Student: The target is a cation diffusion facilitator family transporter from Rhodospirillales.

Target sequence: MRSLGVLMDRELPDSERKRVREVVLSHPEARGLHDLRTRSTGTGEHIEFHLELDPDLTLARAHDITDDIEQHLRAAFPTAEFTIHQEPAGLEDERLDHRLRR

Starting nanobody, numbered sequentially along its chain: QVQLVESGGGLVQPGGSLRLSCAASGFTFSDYSMSWVRQAPGEGFEWVSSISTLLITYDGDSAKGRFTTSRDDAKNTLYLQMSNLQPEDTGVYYCATSRADTPIGDYESWGQGTQVTVSS

This is the structural model for those sequences.
Amino acid sequence: MRSLGVLMDRELPDSERKRVREVVLSHPEARGLHDLRTRSTGTGEHIEFHLELDPDLTLARAHDITDDIEQHLRAAFPTAEFTIHQEPAGLEDERLDHRLRR
Amino acid sequence: QVQLVESGGGLVQPGGSLRLSCAASGFTFSDYSMSWVRQAPGEGFEWVSSISTLLITYDGDSAKGRFTTSRDDAKNTLYLQMSNLQPEDTGVYYCATSRADTPIGDYESWGQGTQVTVSS
Repeated sequence: MRSLGVLMDRELPDSERKRVREVVLSHPEARGLHDLRTRSTGTGEHIEFHLELDPDLTLARAHDITDDIEQHLRAAFPTAEFTIHQEPAGLEDERLDHRLRR
Repeated sequence: QVQLVESGGGLVQPGGSLRLSCAASGFTFSDYSMSWVRQAPGEGFEWVSSISTLLITYDGDSAKGRFTTSRDDAKNTLYLQMSNLQPEDTGVYYCATSRADTPIGDYESWGQGTQVTVSS
């Protein structure tokens, strides 16, 4: 039986999380990144995030951008596995009230 | 004060090569991602390439296979090696800065540009 009090998230260090953001956000068609989840495993890392892209892109173009970003991530984190969720940019506007509420 | 000064442009024949430089000052160069952006006459800006603080490069479709972007953090200088230049590469080439953990397309500072003209 799992304890109700604790699931342990073993996030990567802040420096590694910043490296992930830098690789992703250095693609000029990457409009943003959020919900970055990172976890150290016994043999590597698992890295998951939402990638914000222009809502007017074709599906094919969005896929190509994501593949290019993923290839660069694999070069930077060769033992990591990635889960990348594509998301239309503009959800940032819907979340603006969270930034204004403190 | 942030300054970005591009140089190395000029007139070249189709198939030729040029190396552009961007000298940076007034900020900690190694903390910023850098980009090359160009503007052809009568057109909008086109992203050419970018290089992160980790030396990860992304190339636009027009640059793939022909242009190589590099940086020398000790000299505060960004480079673009262009080869097999064609008339459609004609334009003003700008360097631009972005903070490392923000979208690189959110350029904070720009140079004044250097003219590249490819004509026979």

All structures and binding changes here are computed rather than measured, reflecting how a structure prediction model rates each variant's interface.

What does the first step, Asp106 to Asn in the binder's CDR3, do?

Tutor: It is predicted to boost binding, so this variant becomes the reference, the best design so far, on which the next step builds. The substitution removes a negative charge, but neither residue steadily touches the target, so contacts don't explain the gain.

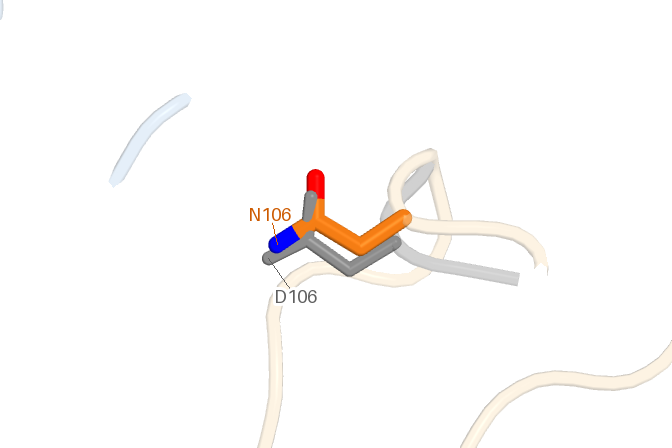
Binder Asp106 to Asn, old side chain gray and new orange, with no target residue (otherwise blue) near enough to draw. Each close-up shows one of several predicted models, with close polar atoms joined by dashes; the text counts only contacts that most of the models share.

Student: What about Leu54 to Val in CDR2?

Tutor: Predicted affinity is lower, so Leu54 stays. Leucine rests against Arg19 and Glu22 on a target helix, while the shorter valine hardly reaches them.

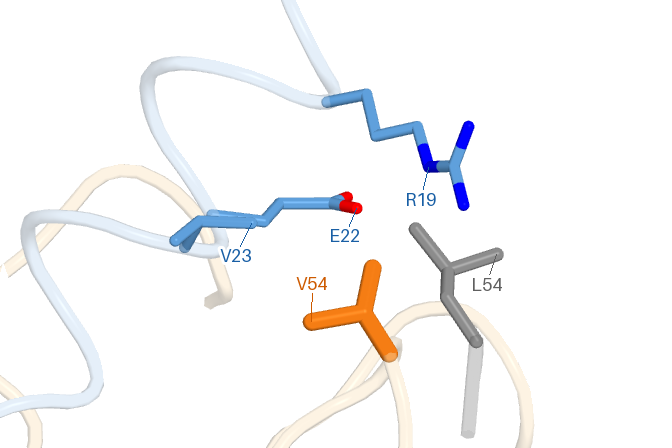
Binder Leu54 to Val beside target Arg19, Glu22 and Val23.

Student: And Asp101 to Gln with Ile104 to Val, both in CDR3?

Tutor: The pair brings a predicted gain and is kept. Asp101 only grazes target Arg21, whereas Gln101 lies against target Lys18 and hydrogen-bonds to its backbone and to Glu22. A longer, neutral amide plausibly suits that acidic neighbor better. Val104 preserves isoleucine's backbone hydrogen bond with target Leu25 and covers much the same surface, adding His27. Neither substitution can take sole credit here.

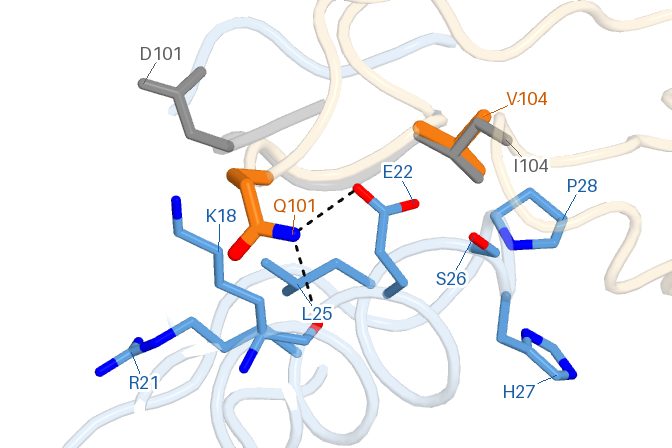
Binder Asp101 to Gln and Ile104 to Val near target Lys18, Glu22 and Leu25, with the old binder laid onto the new pose.

Student: How does Thr57 to Ile in CDR2 fare?

Tutor: It is predicted to bind better, and Ile57 joins the reference. Both residues hydrogen-bond to target His72 through their backbone, and binder Val104 stops packing against target Leu25, so the contacts offer no clear reason.

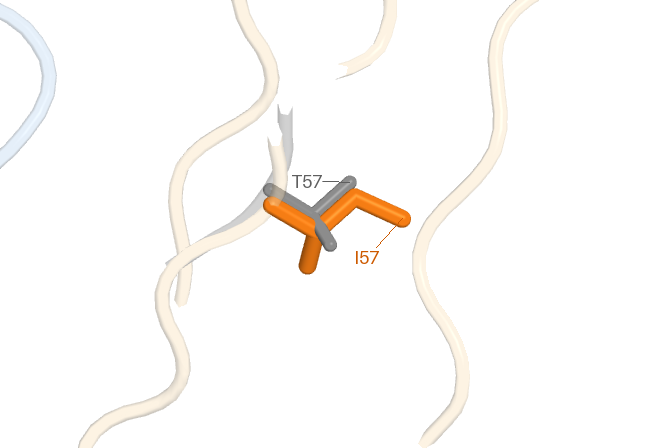
Binder Thr57 to Ile, with no target residue close enough to draw.

Student: What happens with Thr102 to Ile and Pro103 to Gly in CDR3?

Tutor: There is a large predicted loss, and both are dropped. Position 102 loses its faint touch on target Leu25. Pro103 sits against target Arg31, while glycine merely brushes Pro28. The binder shifts, and its Ser52 and Thr53 lose their grip on target Glu22. Trading rigid proline for flexible glycine may loosen the loop, though that change isn't isolated.

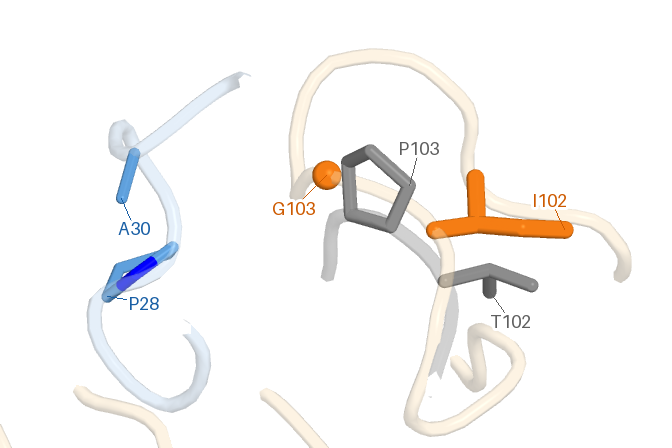
Binder Thr102 to Ile and Pro103 to Gly near target Pro28 and Ala30, with the old binder laid onto the new pose.

Student: What does Leu54 to Val do in the present reference?

Tutor: It is predicted to diminish binding sharply, so leucine remains. Valine gives up target Arg19 and scarcely meets Glu22, and binder Gln101 loses its backbone hydrogen bond to Glu22. This pose seems to need leucine's reach.

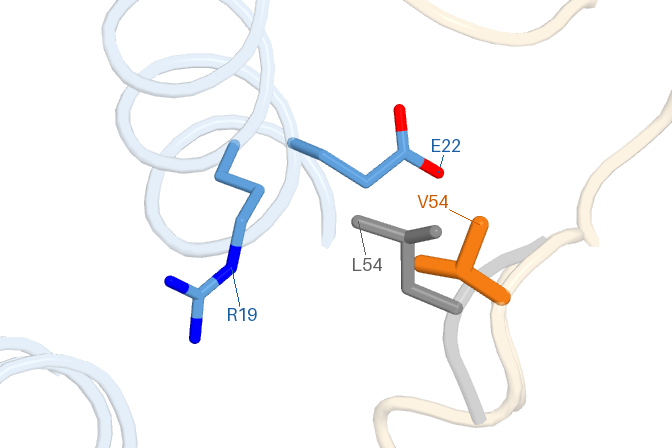
Binder Leu54 to Val beside target Arg19 and Glu22.

Student: Suppose Ser50 to Asp in CDR2 comes with Ala100 to Gly and Pro103 to Ser in CDR3?

Tutor: That variant is far inferior by the score and is set aside. In the reference, Ser50 skims target Ser26 and Pro28, Ala100 skims Glu22, and Pro103 leans on Arg31. The variant cannot be placed reliably on the target, so there are no new contacts to interpret.

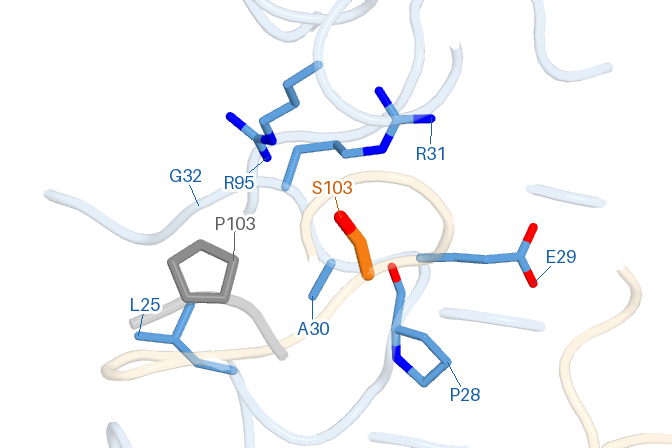
Binder Pro103 to Ser near target Pro28, Ala30 and Arg31, with the variant laid onto the earlier design's pose.

Student: How about Tyr58 to Ala in CDR2?

Tutor: Predicted affinity is much lower, and Tyr58 stays. Tyrosine hydrogen-bonds to the backbone of target Val23 and nestles among Ser26, His27, Asp68, Ile69 and His72, bridging two helical stretches. Alanine's methyl group keeps only Ser26 and His72, probably leaving the site underfilled. Nearby hydrogen bonds also rearrange, with binder Thr53 and Ile57 losing theirs while Ser52 and Asp59 gain others.

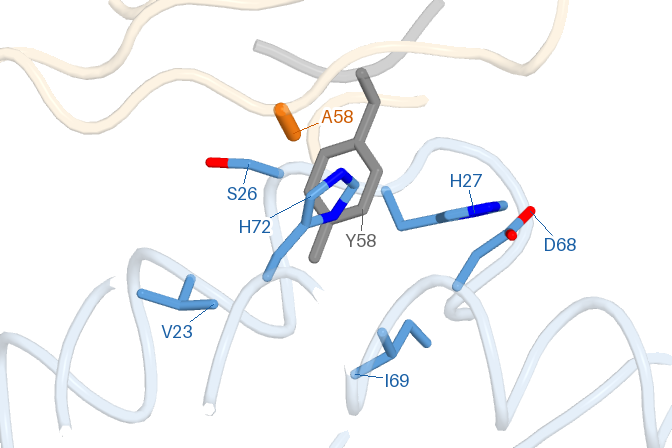
Binder Tyr58 to Ala among target Val23, Ser26, His27, Asp68, Ile69 and His72.

Student: And Leu55 to Gly, in the same loop?

Tutor: Predicted binding is about unchanged, and the reference keeps leucine. Neither residue has a lasting contact with the target, which may be why losing the side chain matters so little.

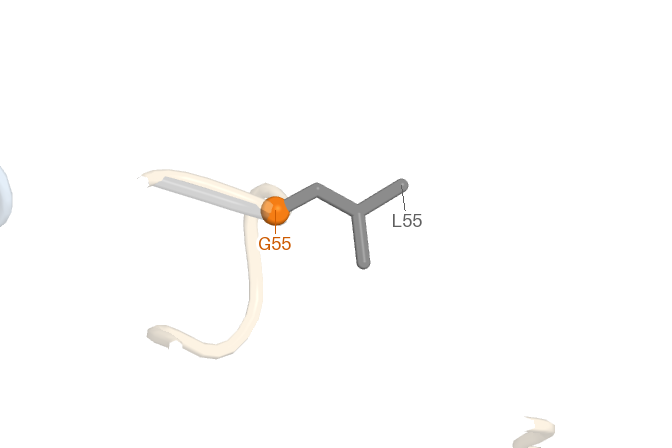
Binder Leu55 to Gly, with no target residue close enough to draw.

Student: What comes of Arg99 to Lys, Gln101 to Asp and Asn106 to Asp in CDR3?

Tutor: A predicted loss, so none is kept. Binder position 99 makes no steady contact either way. Gln101 by now hydrogen-bonds to target Lys18, Arg21 and Glu22, and Asn106 to target Arg95. The aspartates forfeit those bonds, and Asp101 only brushes Lys18 and Leu25. That probably contributes, although the effects can't be separated.

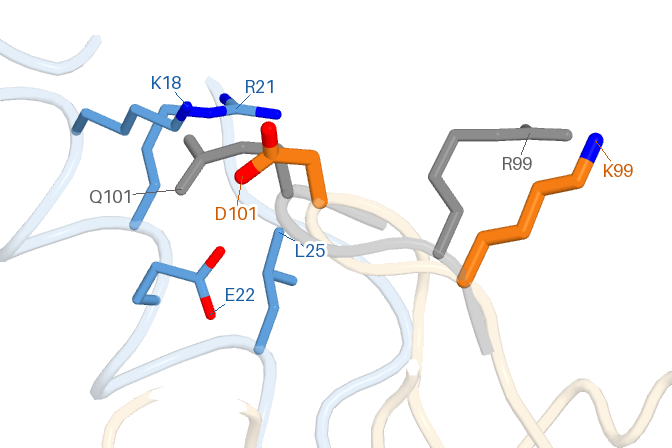
Binder Arg99 to Lys and Gln101 to Asp, with target Lys18, Arg21, Glu22 and Leu25.

Student: What if Gln101 to Asp is paired with Asn106 to Trp?

Tutor: The variant is predicted to bind far worse, and the reference stands. The hydrogen bonds of both amides vanish: Asp101 has no stable partner, and the bulky Trp106 lies against target His98. The binder moves, and its Thr53 stops bonding to target Glu22. New salt bridges, from binder Asp61 to target Arg61 and binder Lys64 to target Asp68, apparently don't compensate.

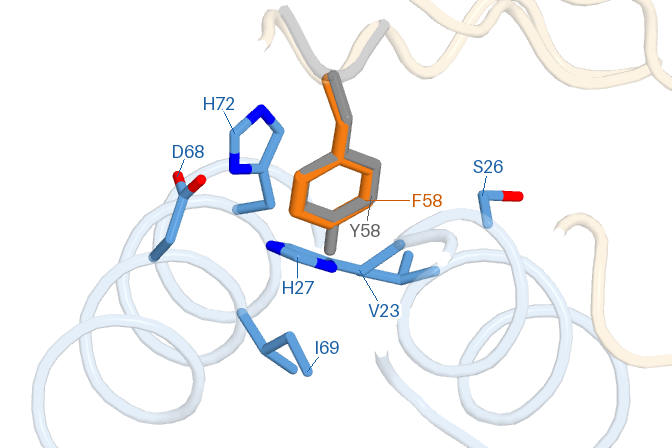
Binder Tyr58 to Phe among target Val23, Ser26, His27, Asp68, Ile69 and His72.

Student: Between those two CDR3 steps comes Tyr58 to Phe, with Glu108 to Asp in CDR3. How does it compare with the same reference?

Tutor: It is inferior by the score and isn't kept. Phenylalanine preserves the ring's packing but lacks the hydroxyl, and the hydrogen bond to target Val23 disappears. Binder position 108 has no steady contact before or after, so the missing bond is the likelier cause, though unproven.

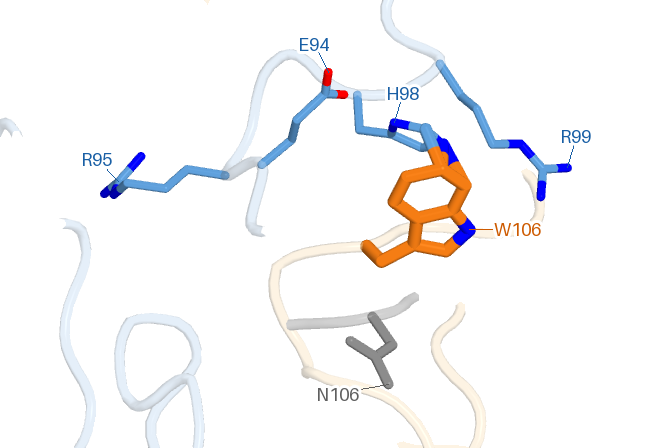
Binder Asn106 to Trp near target Glu94, Arg95, His98 and Arg99.

Student: What about Tyr58 to Leu?

Tutor: The predicted loss is large, so tyrosine remains. Leucine touches target Val23, Ser26, His27 and His72, but misses Asp68 and Ile69 and lacks the hydrogen bond to Val23. The pose changes, costing binder Ile57 and Gln101 backbone hydrogen bonds. Hydrophobicity alone seems insufficient here.

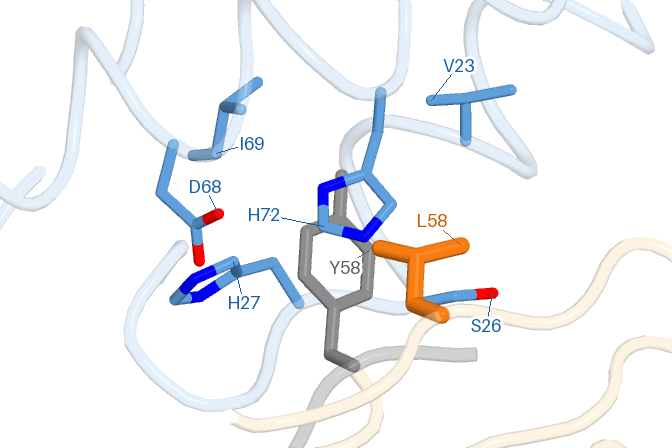
Binder Tyr58 to Leu among target Val23, Ser26, His27, Asp68, Ile69 and His72.

Student: And Ser50 to Asn with Tyr58 to Arg?

Tutor: Together they are predicted to diminish binding greatly, and neither is adopted. Asn50 only grazes target Ser26. Arg58 forms a salt bridge with target Asp68, but loses Ile69 and the bond to Val23 as the binder shifts. A charge pair on a flexible chain appears a poor replacement for the ring and hydroxyl.

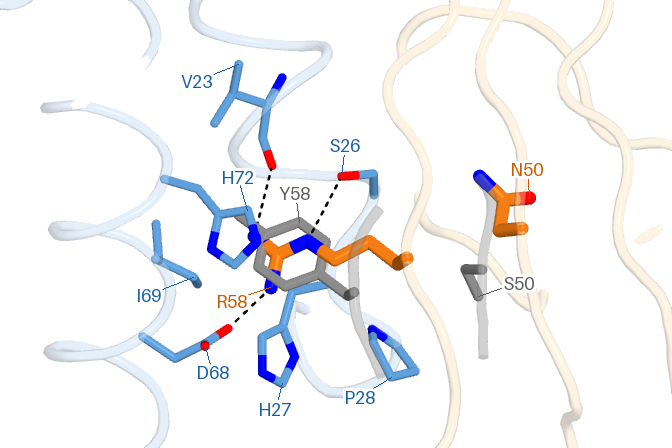
Binder Ser50 to Asn and Tyr58 to Arg near target Val23, Ser26, Asp68 and His72.

Student: How do Ser33 to Asn in CDR1, Leu54 to Val and Ala100 to Gly fare together?

Tutor: Predicted affinity is higher, and all three enter the reference. Ser33 and Ala100 touch the target only lightly, their replacements make no steady contact, and Val54 packs against target Glu22 without Arg19. The binder settles differently: its Thr53 no longer bonds to target Glu22, its Ser52 moves from Glu22 to hydrogen-bond with Ser26, and its Ser50 meets Pro28. Since valine alone brings predicted losses, the new pose may be what accommodates it, but no single substitution can be credited.

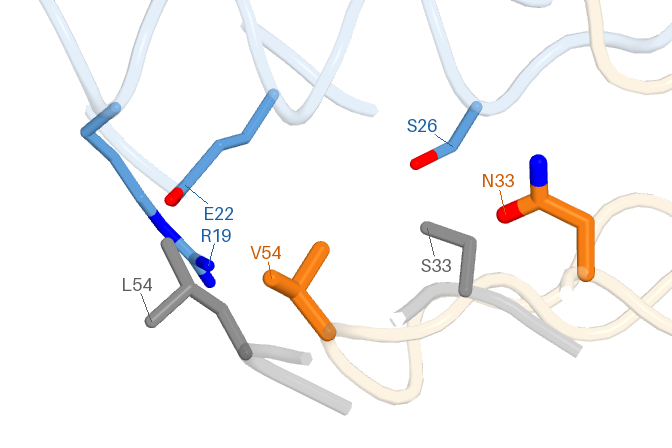
Binder Ser33 to Asn and Leu54 to Val, with target Arg19, Glu22 and Ser26.

Student: What follows from Ser52 to Ala in CDR2, with Pro103 to Leu and Val104 to Thr?

Tutor: Predicted binding falls steeply, so the reference holds. No trustworthy pose emerges, which leaves the explanation tentative. Alanine lacks the hydroxyl that Ser52 can offer target Ser26, and threonine puts a polar group where Val104 meets target Ser26 and Pro28. Pro103 only skims target Ala30 and Arg31, but may shape the loop.

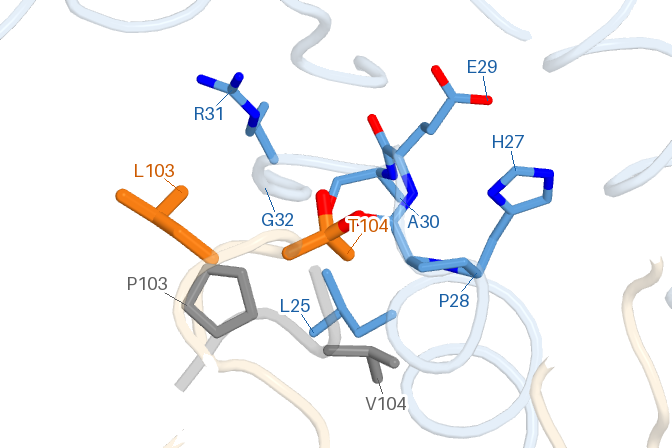
Binder Pro103 to Leu and Val104 to Thr near target Leu25, Pro28, Ala30 and Arg31.

Student: And Tyr58 to Val?

Tutor: It is predicted to bind much worse and is discarded. The variant has no dependable placement, but a short, branched side chain presumably can neither span the site from target Ser26 to Ile69 nor replace the hydrogen bond to Val23.

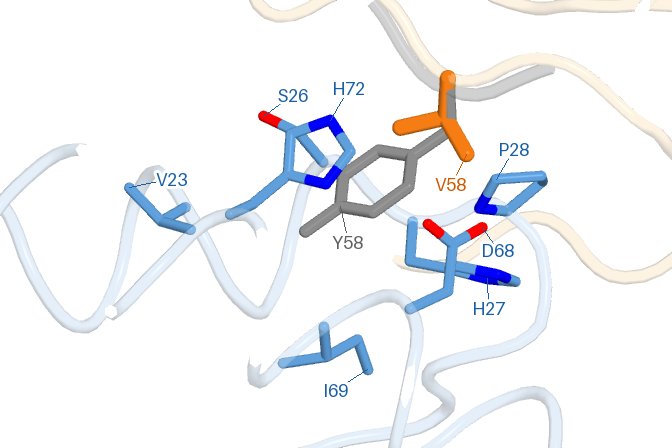
Binder Tyr58 to Val near target Val23, Ser26, Ile69 and His72, with the variant laid onto the earlier design's pose.

Student: What about Ser50 to Leu and Ile56 to Thr in CDR2, plus Pro103 to Ser?

Tutor: That step is far inferior by the score, and nothing carries forward. Leu50 adds target Ser26 to the Pro28 contact, while Ser103 just brushes Pro28. Ile56 covers target Glu22, Val23 and Ser26, but the smaller, polar threonine lies against His72 instead. In the altered pose, binder Ser52 leaves target Ser26 and binder Val54 leaves Glu22, suggesting that CDR2 loses much of its hold on that helix.

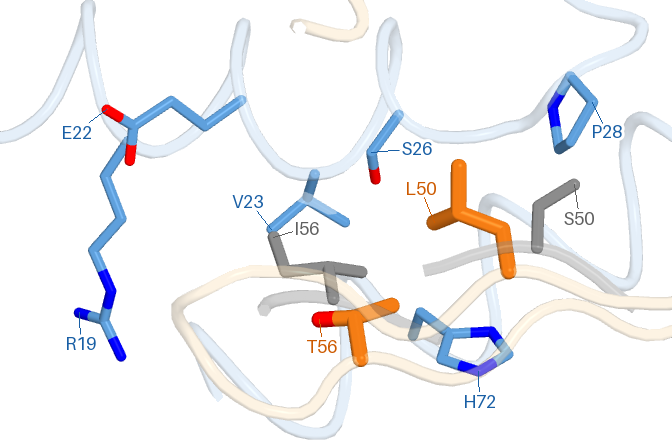
Binder Ser50 to Leu and Ile56 to Thr near target Glu22, Val23, Ser26, Pro28 and His72.

Student: What does Gly105 to Ile in CDR3 do?

Tutor: It brings a large predicted loss, so glycine stays. Gly105 makes a backbone-to-backbone hydrogen bond with target Pro28. Isoleucine touches that proline but loses the bond, perhaps because its bulk prevents a close approach, and binder framework residue Trp47 loses contact with target His27.

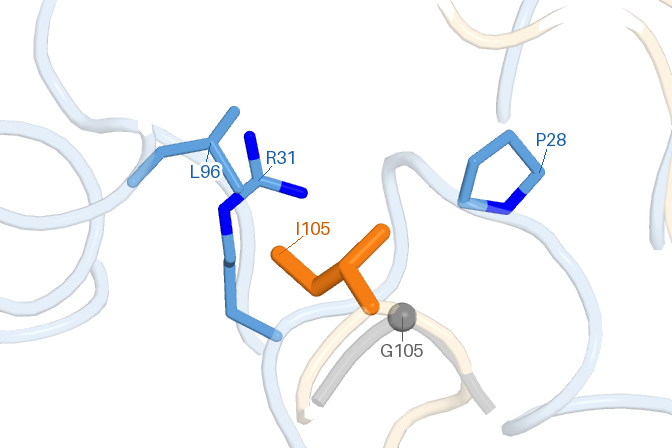
Binder Gly105 to Ile near target Pro28, Arg31 and Leu96, with the old binder laid onto the new pose.

Student: Which design is best overall?

Tutor: The one carrying Ser33 to Asn, Leu54 to Val, Thr57 to Ile, Ala100 to Gly, Asp101 to Gln, Ile104 to Val and Asp106 to Asn. It is predicted to bind far better than the start, with a confidently modelled interface.

Its sequence is: QVQLVESGGGLVQPGGSLRLSCAASGFTFSDYNMSWVRQAPGEGFEWVSSISTVLIIYDGDSAKGRFTTSRDDAKNTLYLQMSNLQPEDTGVYYCATSRGQTPVGNYESWGQGTQVTVSS

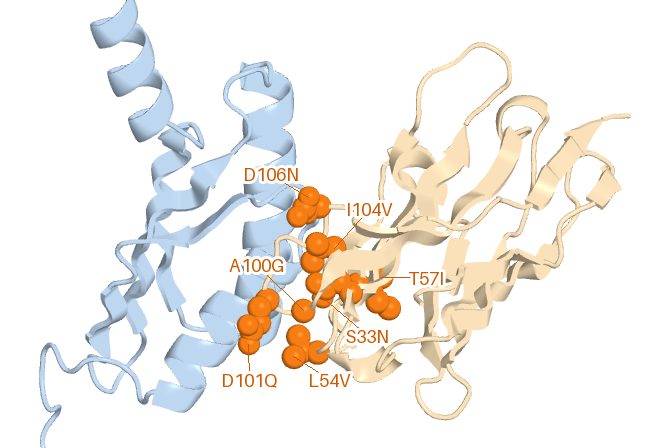
The whole final complex, target pale blue and binder pale orange, with side chains that differ from the start as orange spheres.

Student: So what does this target want from a binder?

Tutor: Above all, the predictions favor tyrosine at binder position 58, hydrogen-bonded to target Val23 with its ring among Ser26, His27, Asp68, Ile69 and His72. Around it, they favor hydrophobic Ile56 and a small hydroxyl at Ser52 against the target helix bearing Ser26, with Ile57's backbone bonded to target His72. Position 54 depends on context, suiting leucine in the earlier pose and accepting valine in the final one.

Target Pro28 is surrounded by binder Trp47, Ser50, nonpolar Val104 and backbone-bonded Gly105, while framework Lys64 pairs with target Asp68. Neutral amides are favored over aspartates at binder positions 101 and 106, though neither is among the final contacts.

The predictions argue against replacing Tyr58 or adding bulk at Gly105. They also suggest keeping Pro103, although its replacements all come with other substitutions.